# Side-chain swaps in a minibinder against a thioredoxin-like protein

The target is a thioredoxin-like fold domain-containing protein from Candidatus Altarchaeales.

Target sequence: MVKLVLYTGTNCPKCPAAHGVVEEVANELGLVNGKDYVVKNIDDEEVMIEALQNQVASTPAIVINNEVAFIGDVPSKEELLKKLK

Starting binder sequence: SNESESARRKRELVELFLQVAKKGYDFTEEMARKEGKSLEEITKSSDSFLESARKIILRILAQD

A model of the two together, with the target as the first chain:
């Protein structure tokens, strides 16, 4: 079972594109929002603390199975698929 | 010395923030060196994230 967290922020110009890539890949792989992946916003205090605990220092950030896979940039669909293999 | 549970959690949160901020700066420096990108271009996203983190942490520190 894959567990993917996308960390976003309100003042984050790259975050909409990262969200789109995650949703595109999730649709292709049949991943379910809330079950196999979740999108969280660091404006929420609890989310910010969680992000810091996962060593996230920038948004967008994609954490897969508790390991930071992408940070501060938008991966290609192919790059994200490779990390989910 | 007996530190209260609240004071301990606040200190640990500050330490976590500083640790993550340093990691962010180290990563940004590495990216600038490897890709030849300007420091301004690379730091925009990290600066925004860390400012948001700072605001949240300062609010928590002000709580009792």

All structures and outcomes here are computed from models of the binding interface, not measured.

1. The first candidate makes two swaps in the starting binder, Lys23 to Glu and Ile56 to Leu. Lys23 grazes the target's Gln55, while Ile56 rests against its Glu45 and Met48. The pair seems highly unfavorable to predicted binding, and no reliable bound arrangement emerges. Either the charge reversal or the altered hydrophobic shape could be responsible, and neither swap is kept.

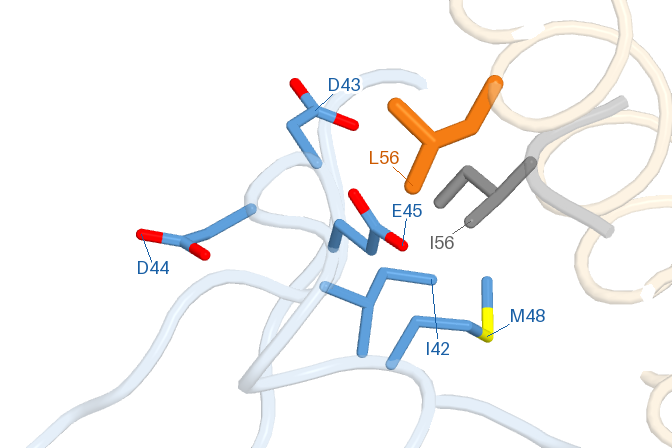
Ile56 to Leu, with the old side chain in gray, the new one in orange and target residues, including Glu45 and Met48, in blue. Each close-up shows one of several predicted models, with close polar atoms joined by dashes; the text counts only contacts that most of the models share.

2. Arg59, on the binder's second helix, lightly touches target Glu45. If you swap Arg59 to Thr, predicted binding goes down sharply. The binder's placement becomes uncertain, a larger effect than so faint a contact explains. Arg59 stays.

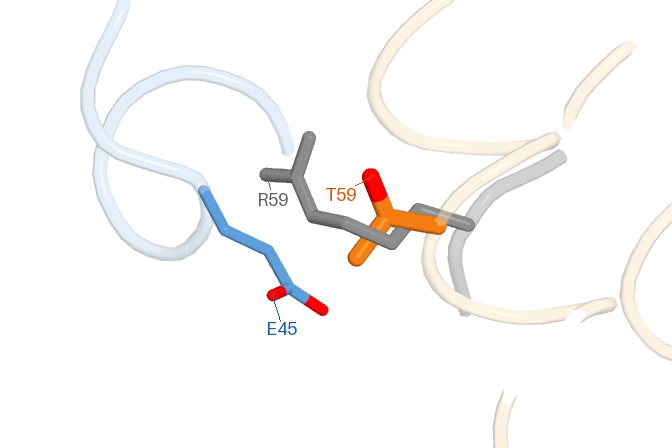
Arg59 to Thr, beside target Glu45.

3. This candidate combines Gln19 to Tyr with Ser52 to Glu. Gln19 brushes the target's Gln55, and Ser52 its Ile42 and Met48. With these swaps, the modelled interaction is severely undermined, leaving no dependable complex. A charge beside two hydrophobic residues may be costly, but the bulky tyrosine could also be at fault. Both are dropped.

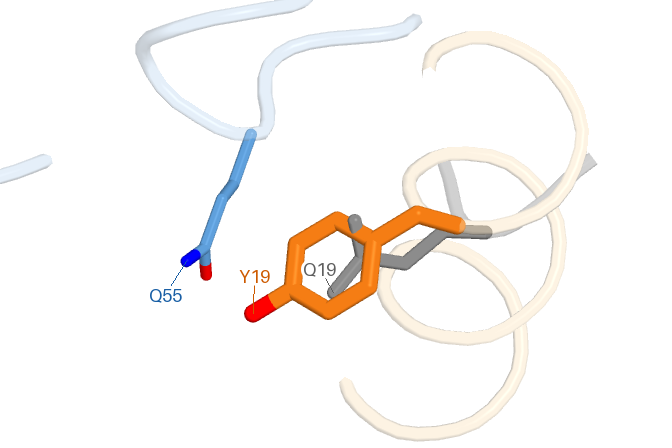
Gln19 to Tyr, beside target Gln55.

4. The swap Leu50 to Gly removes a second-helix side chain that just reaches target Ala57. It is classed as reducing predicted affinity and is set aside. The binder has no clear position on the target, perhaps because flexible glycine destabilizes the helix.

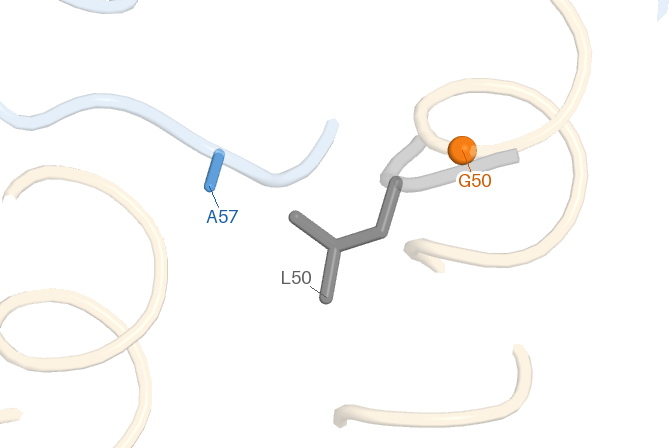
Leu50 to Gly, near target Ala57.

5. The binder is altered by Ile60 to His, at a position that lies against target Glu45 and Ile49. Its predicted grip is greatly loosened, and no convincing complex forms. A polar ring probably suits this patch less well than an aliphatic side chain. The starting sequence remains the working design.

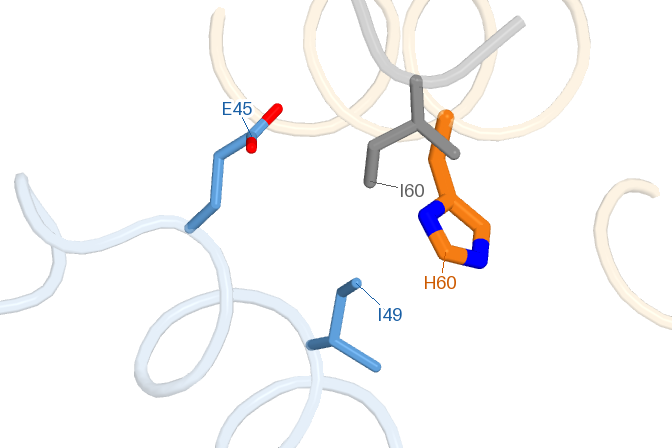
Ile60 to His, with target Glu45 and Ile49.

6. The swap Ile42 to Leu changes a binder residue with no consistent target contact. Placed in the working design, it seems favorable to predicted binding and is carried forward. Leucine makes no steady contact either, but binder Lys37 gains a salt bridge to target Asp73. The benefit may be indirect, through a shift in the loop bearing Lys37.

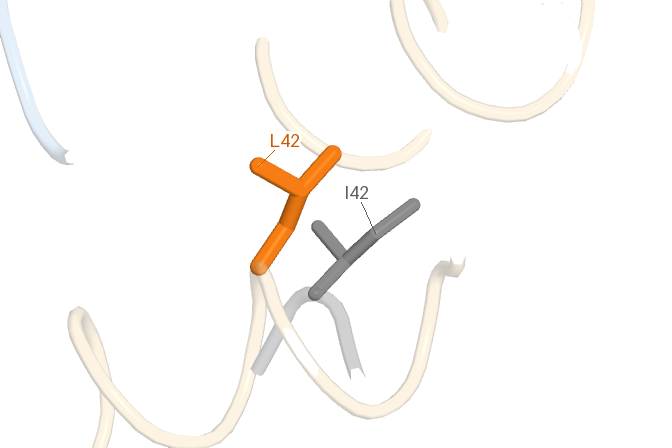
Ile42 to Leu in the binder, with no target residue close enough to show.

7. Ser46, on the binder's second helix, skims target Ala57 and Ser58. If you swap Ser46 to Val, predicted binding goes up markedly, and valine joins the working design. The contacts remain just as light, so they do not explain the gain. A compact nonpolar side chain may simply sit better beside this target loop.

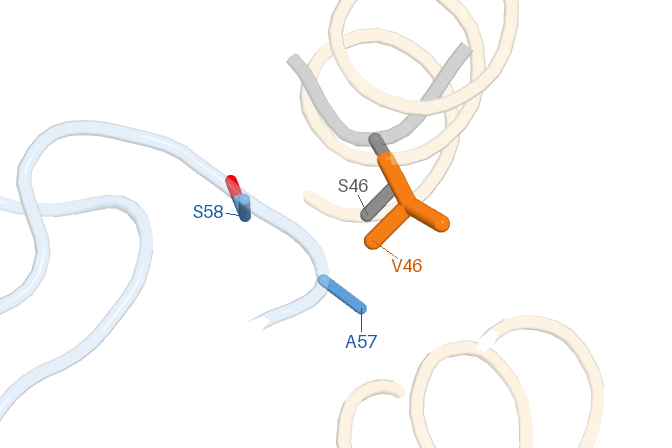
Ser46 to Val, with target Ala57 and Ser58.

8. The swap Lys23 to Arg retains the positive charge at a first-helix position that grazes target Gln55. The computed interaction is essentially undisturbed, so lysine stays. Arginine lies against Gln55 and hydrogen-bonds to it, but the cost of ordering and desolvating a long side chain may cancel the benefit.

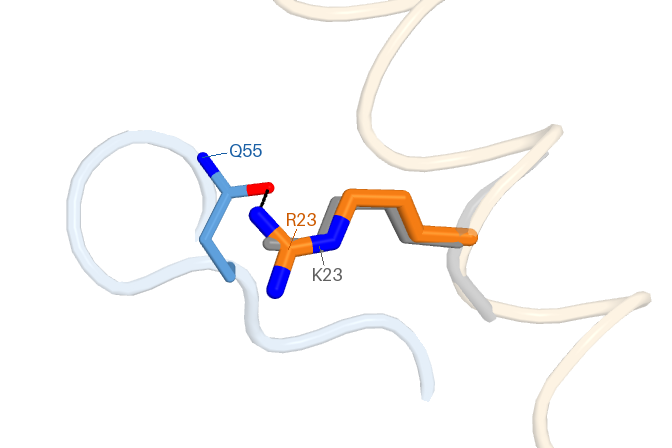
Lys23 to Arg, beside target Gln55.

9. The swap Leu16 to Glu replaces a first-helix residue nestled against target Leu52 and Gln53. The prediction classes it as affinity-reducing, and leucine is retained. Glutamate still meets Gln53 but loses Leu52, which suggests that the hydrophobic contact between the two leucines matters.

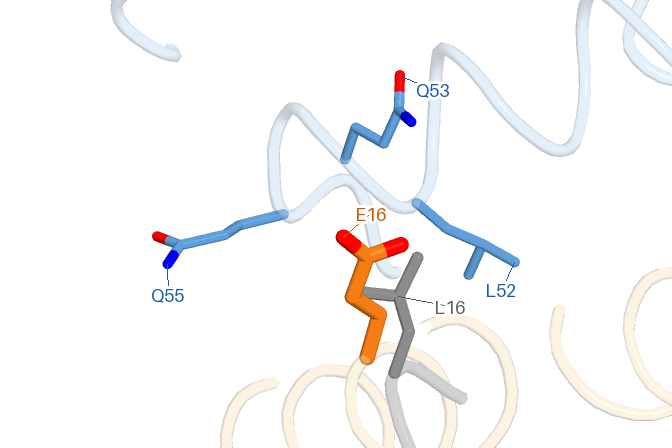
Leu16 to Glu, with target Leu52, Gln53 and Gln55.

10. The binder is altered by Lys23 to Val, shortening the side chain that brushes target Gln55. Its modelled grip stays about as it was, and the swap is not adopted. Valine touches Gln55 just as lightly, so a positive charge appears unnecessary here.

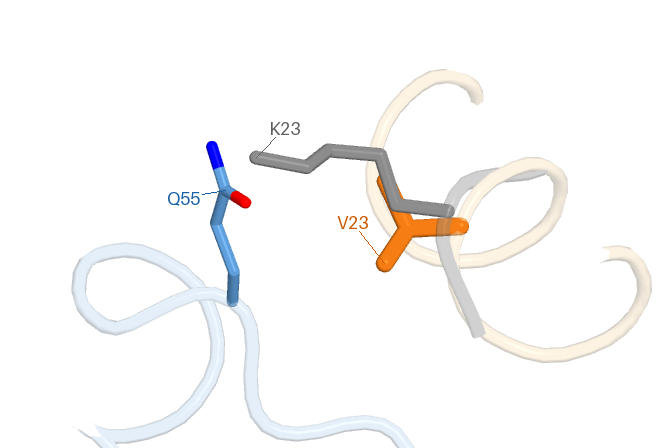
Lys23 to Val, beside target Gln55.

11. This candidate pairs Ser48 to Phe with Ser52 to Ile. Ser48 only just meets the target's Asn11, and Ser52 its Ile42 and Met48. Together the swaps seem inconsequential for predicted binding, and neither is kept. Both larger side chains press more fully against those same partners, so added contact alone need not improve a design.

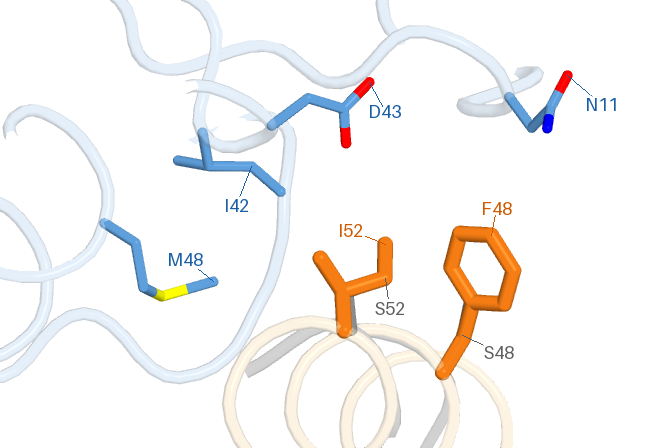
Ser48 to Phe and Ser52 to Ile, with target Asn11, Ile42, Asp43 and Met48.

12. Binder Val46 is in light contact with target Ala57 and Ser58. If you swap Val46 to Tyr, expected binding falls steeply. The binder can no longer be placed reliably, plausibly because the ring is too large for the space beside the target loop. Valine stays.

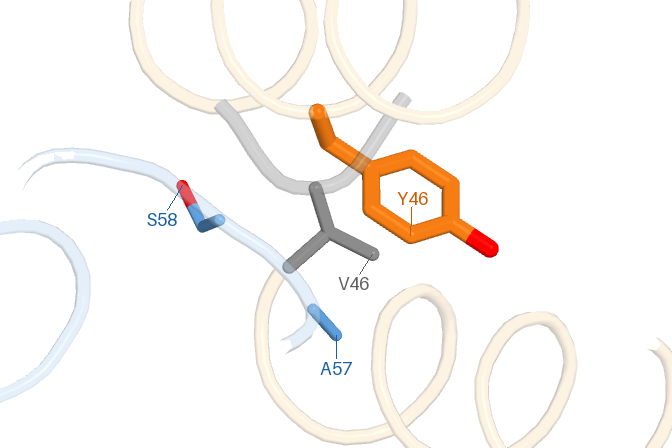
Val46 to Tyr, with target Ala57 and Ser58.

13. The swap Ile60 to Leu changes a residue that, in the working design, leans on target Glu45. The predicted interaction is left much the same, and isoleucine remains. Leucine contacts both Glu45 and Ile49 of the target. Set beside the histidine result, this suggests that aliphatic character matters more here than exact branching.

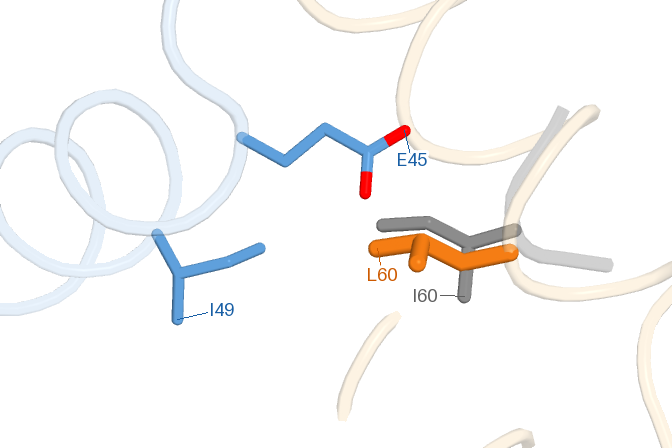
Ile60 to Leu, with target Glu45 and Ile49.

14. The swap Val46 to Trp puts an indole where valine skims target Ala57 and Ser58. It is classed as strongly reducing predicted affinity and is discarded. As with tyrosine, no trustworthy complex results, supporting the inference that this position has little room.

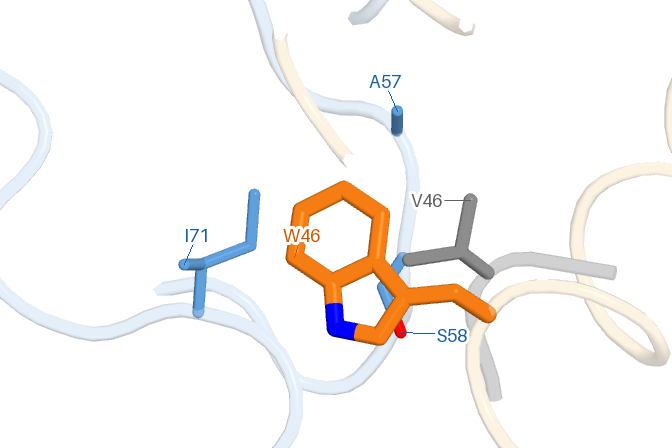
Val46 to Trp, with target Ala57, Ser58 and Ile71.

15. The binder is altered by Phe27 to Gln and Ser52 to Val. Phe27 rests on the target's Ile71, while Ser52 grazes its Ile42 and Met48. The predicted grip is tightened, and both swaps enter the working design. Val52 now sits against Ile42 and Met48, whereas Gln27 scarcely reaches Ile71. Binder Ser45 loses a hydrogen bond to target Ser58, and binder Arg59 a salt bridge to target Glu45. Better hydrophobic packing may outweigh these losses, but neither swap can be credited alone.

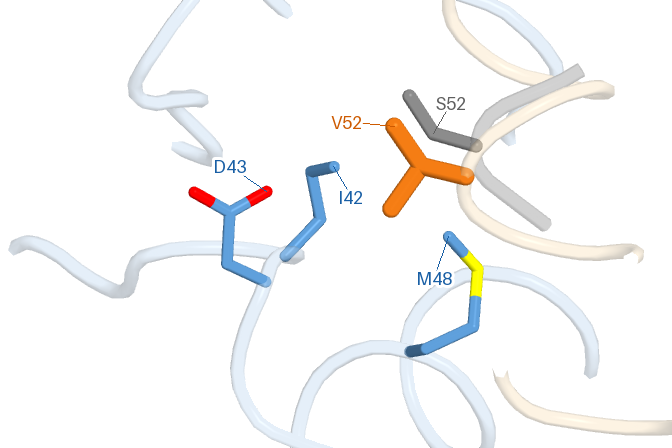
Ser52 to Val, with target Ile42, Asp43 and Met48.

16. The swap Ser48 to Asp adds a charge where serine brushes target Asn11. It seems to make little difference to predicted binding and is not kept. Aspartate has no lasting target contact, suggesting a tolerant position at the edge of the interface.

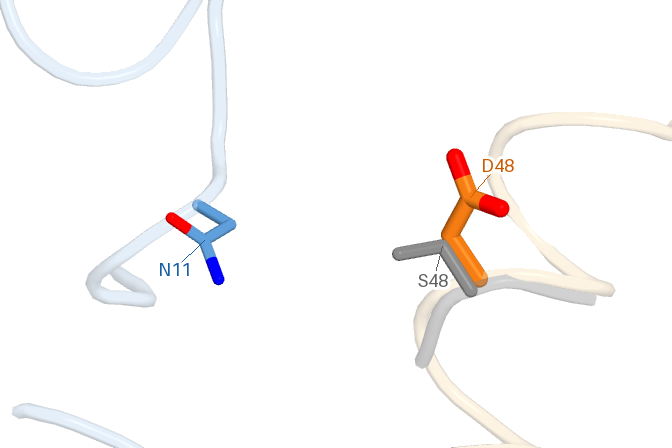
Ser48 to Asp, near target Asn11.

17. Binder Val52 lies against target Ile42 and Met48. If you swap Val52 to Thr, predicted binding stays roughly level, so valine remains. Threonine keeps both contacts, probably because its branched shape resembles valine's, and binder Ser48 gains a hydrogen bond to the backbone of target Asn11.

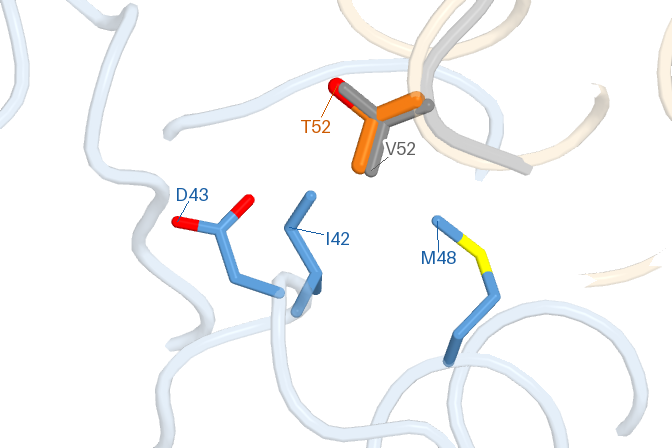
Val52 to Thr, with target Ile42, Asp43 and Met48.

The best design overall is candidate 15, which carries Phe27 to Gln, Ile42 to Leu, Ser46 to Val and Ser52 to Val. It is predicted to bind far better than the start, with a confidently modelled interface.

Final binder sequence: SNESESARRKRELVELFLQVAKKGYDQTEEMARKEGKSLEELTKSVDSFLEVARKIILRILAQD

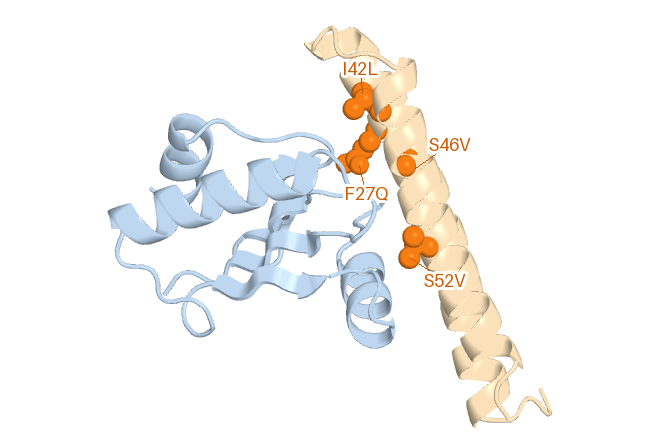
The final complex, with the target in pale blue, the binder in pale orange and side chains that differ from the start as orange spheres.

The predictions favor a binder that presents a hydrophobic face from two helices. At its center, binder Phe49 contacts the target's Ile42, Met48, Leu52 and loop from Val56 to Thr59. Binder Leu16 and Val20 cover target Leu52, while binder Val52, Ala53, Ile56 and Ile60 run along target Ile42, Met48 and Glu45. Polar links join binder Gln19 to target Gln55, binder Ser45 to the backbone of target Thr59, and binder Lys37 to target Asp73. The roles of residues never swapped, including Phe49, rest on modelled contacts alone.

Within the binder, the predictions favor leucine at 16 and 42, a compact valine at 46, and isoleucine or leucine at 60. Valine or threonine serves at 52, alongside glutamine at 27, and positions 23 and 48 accept several side chains. The swaps to avoid introduce large aromatics at 46, glutamate at 16, glycine at 50, threonine at 59 or histidine at 60. Glu23 with Leu56, and Tyr19 with Glu52, are also disfavored, though the evidence covers them only as pairs.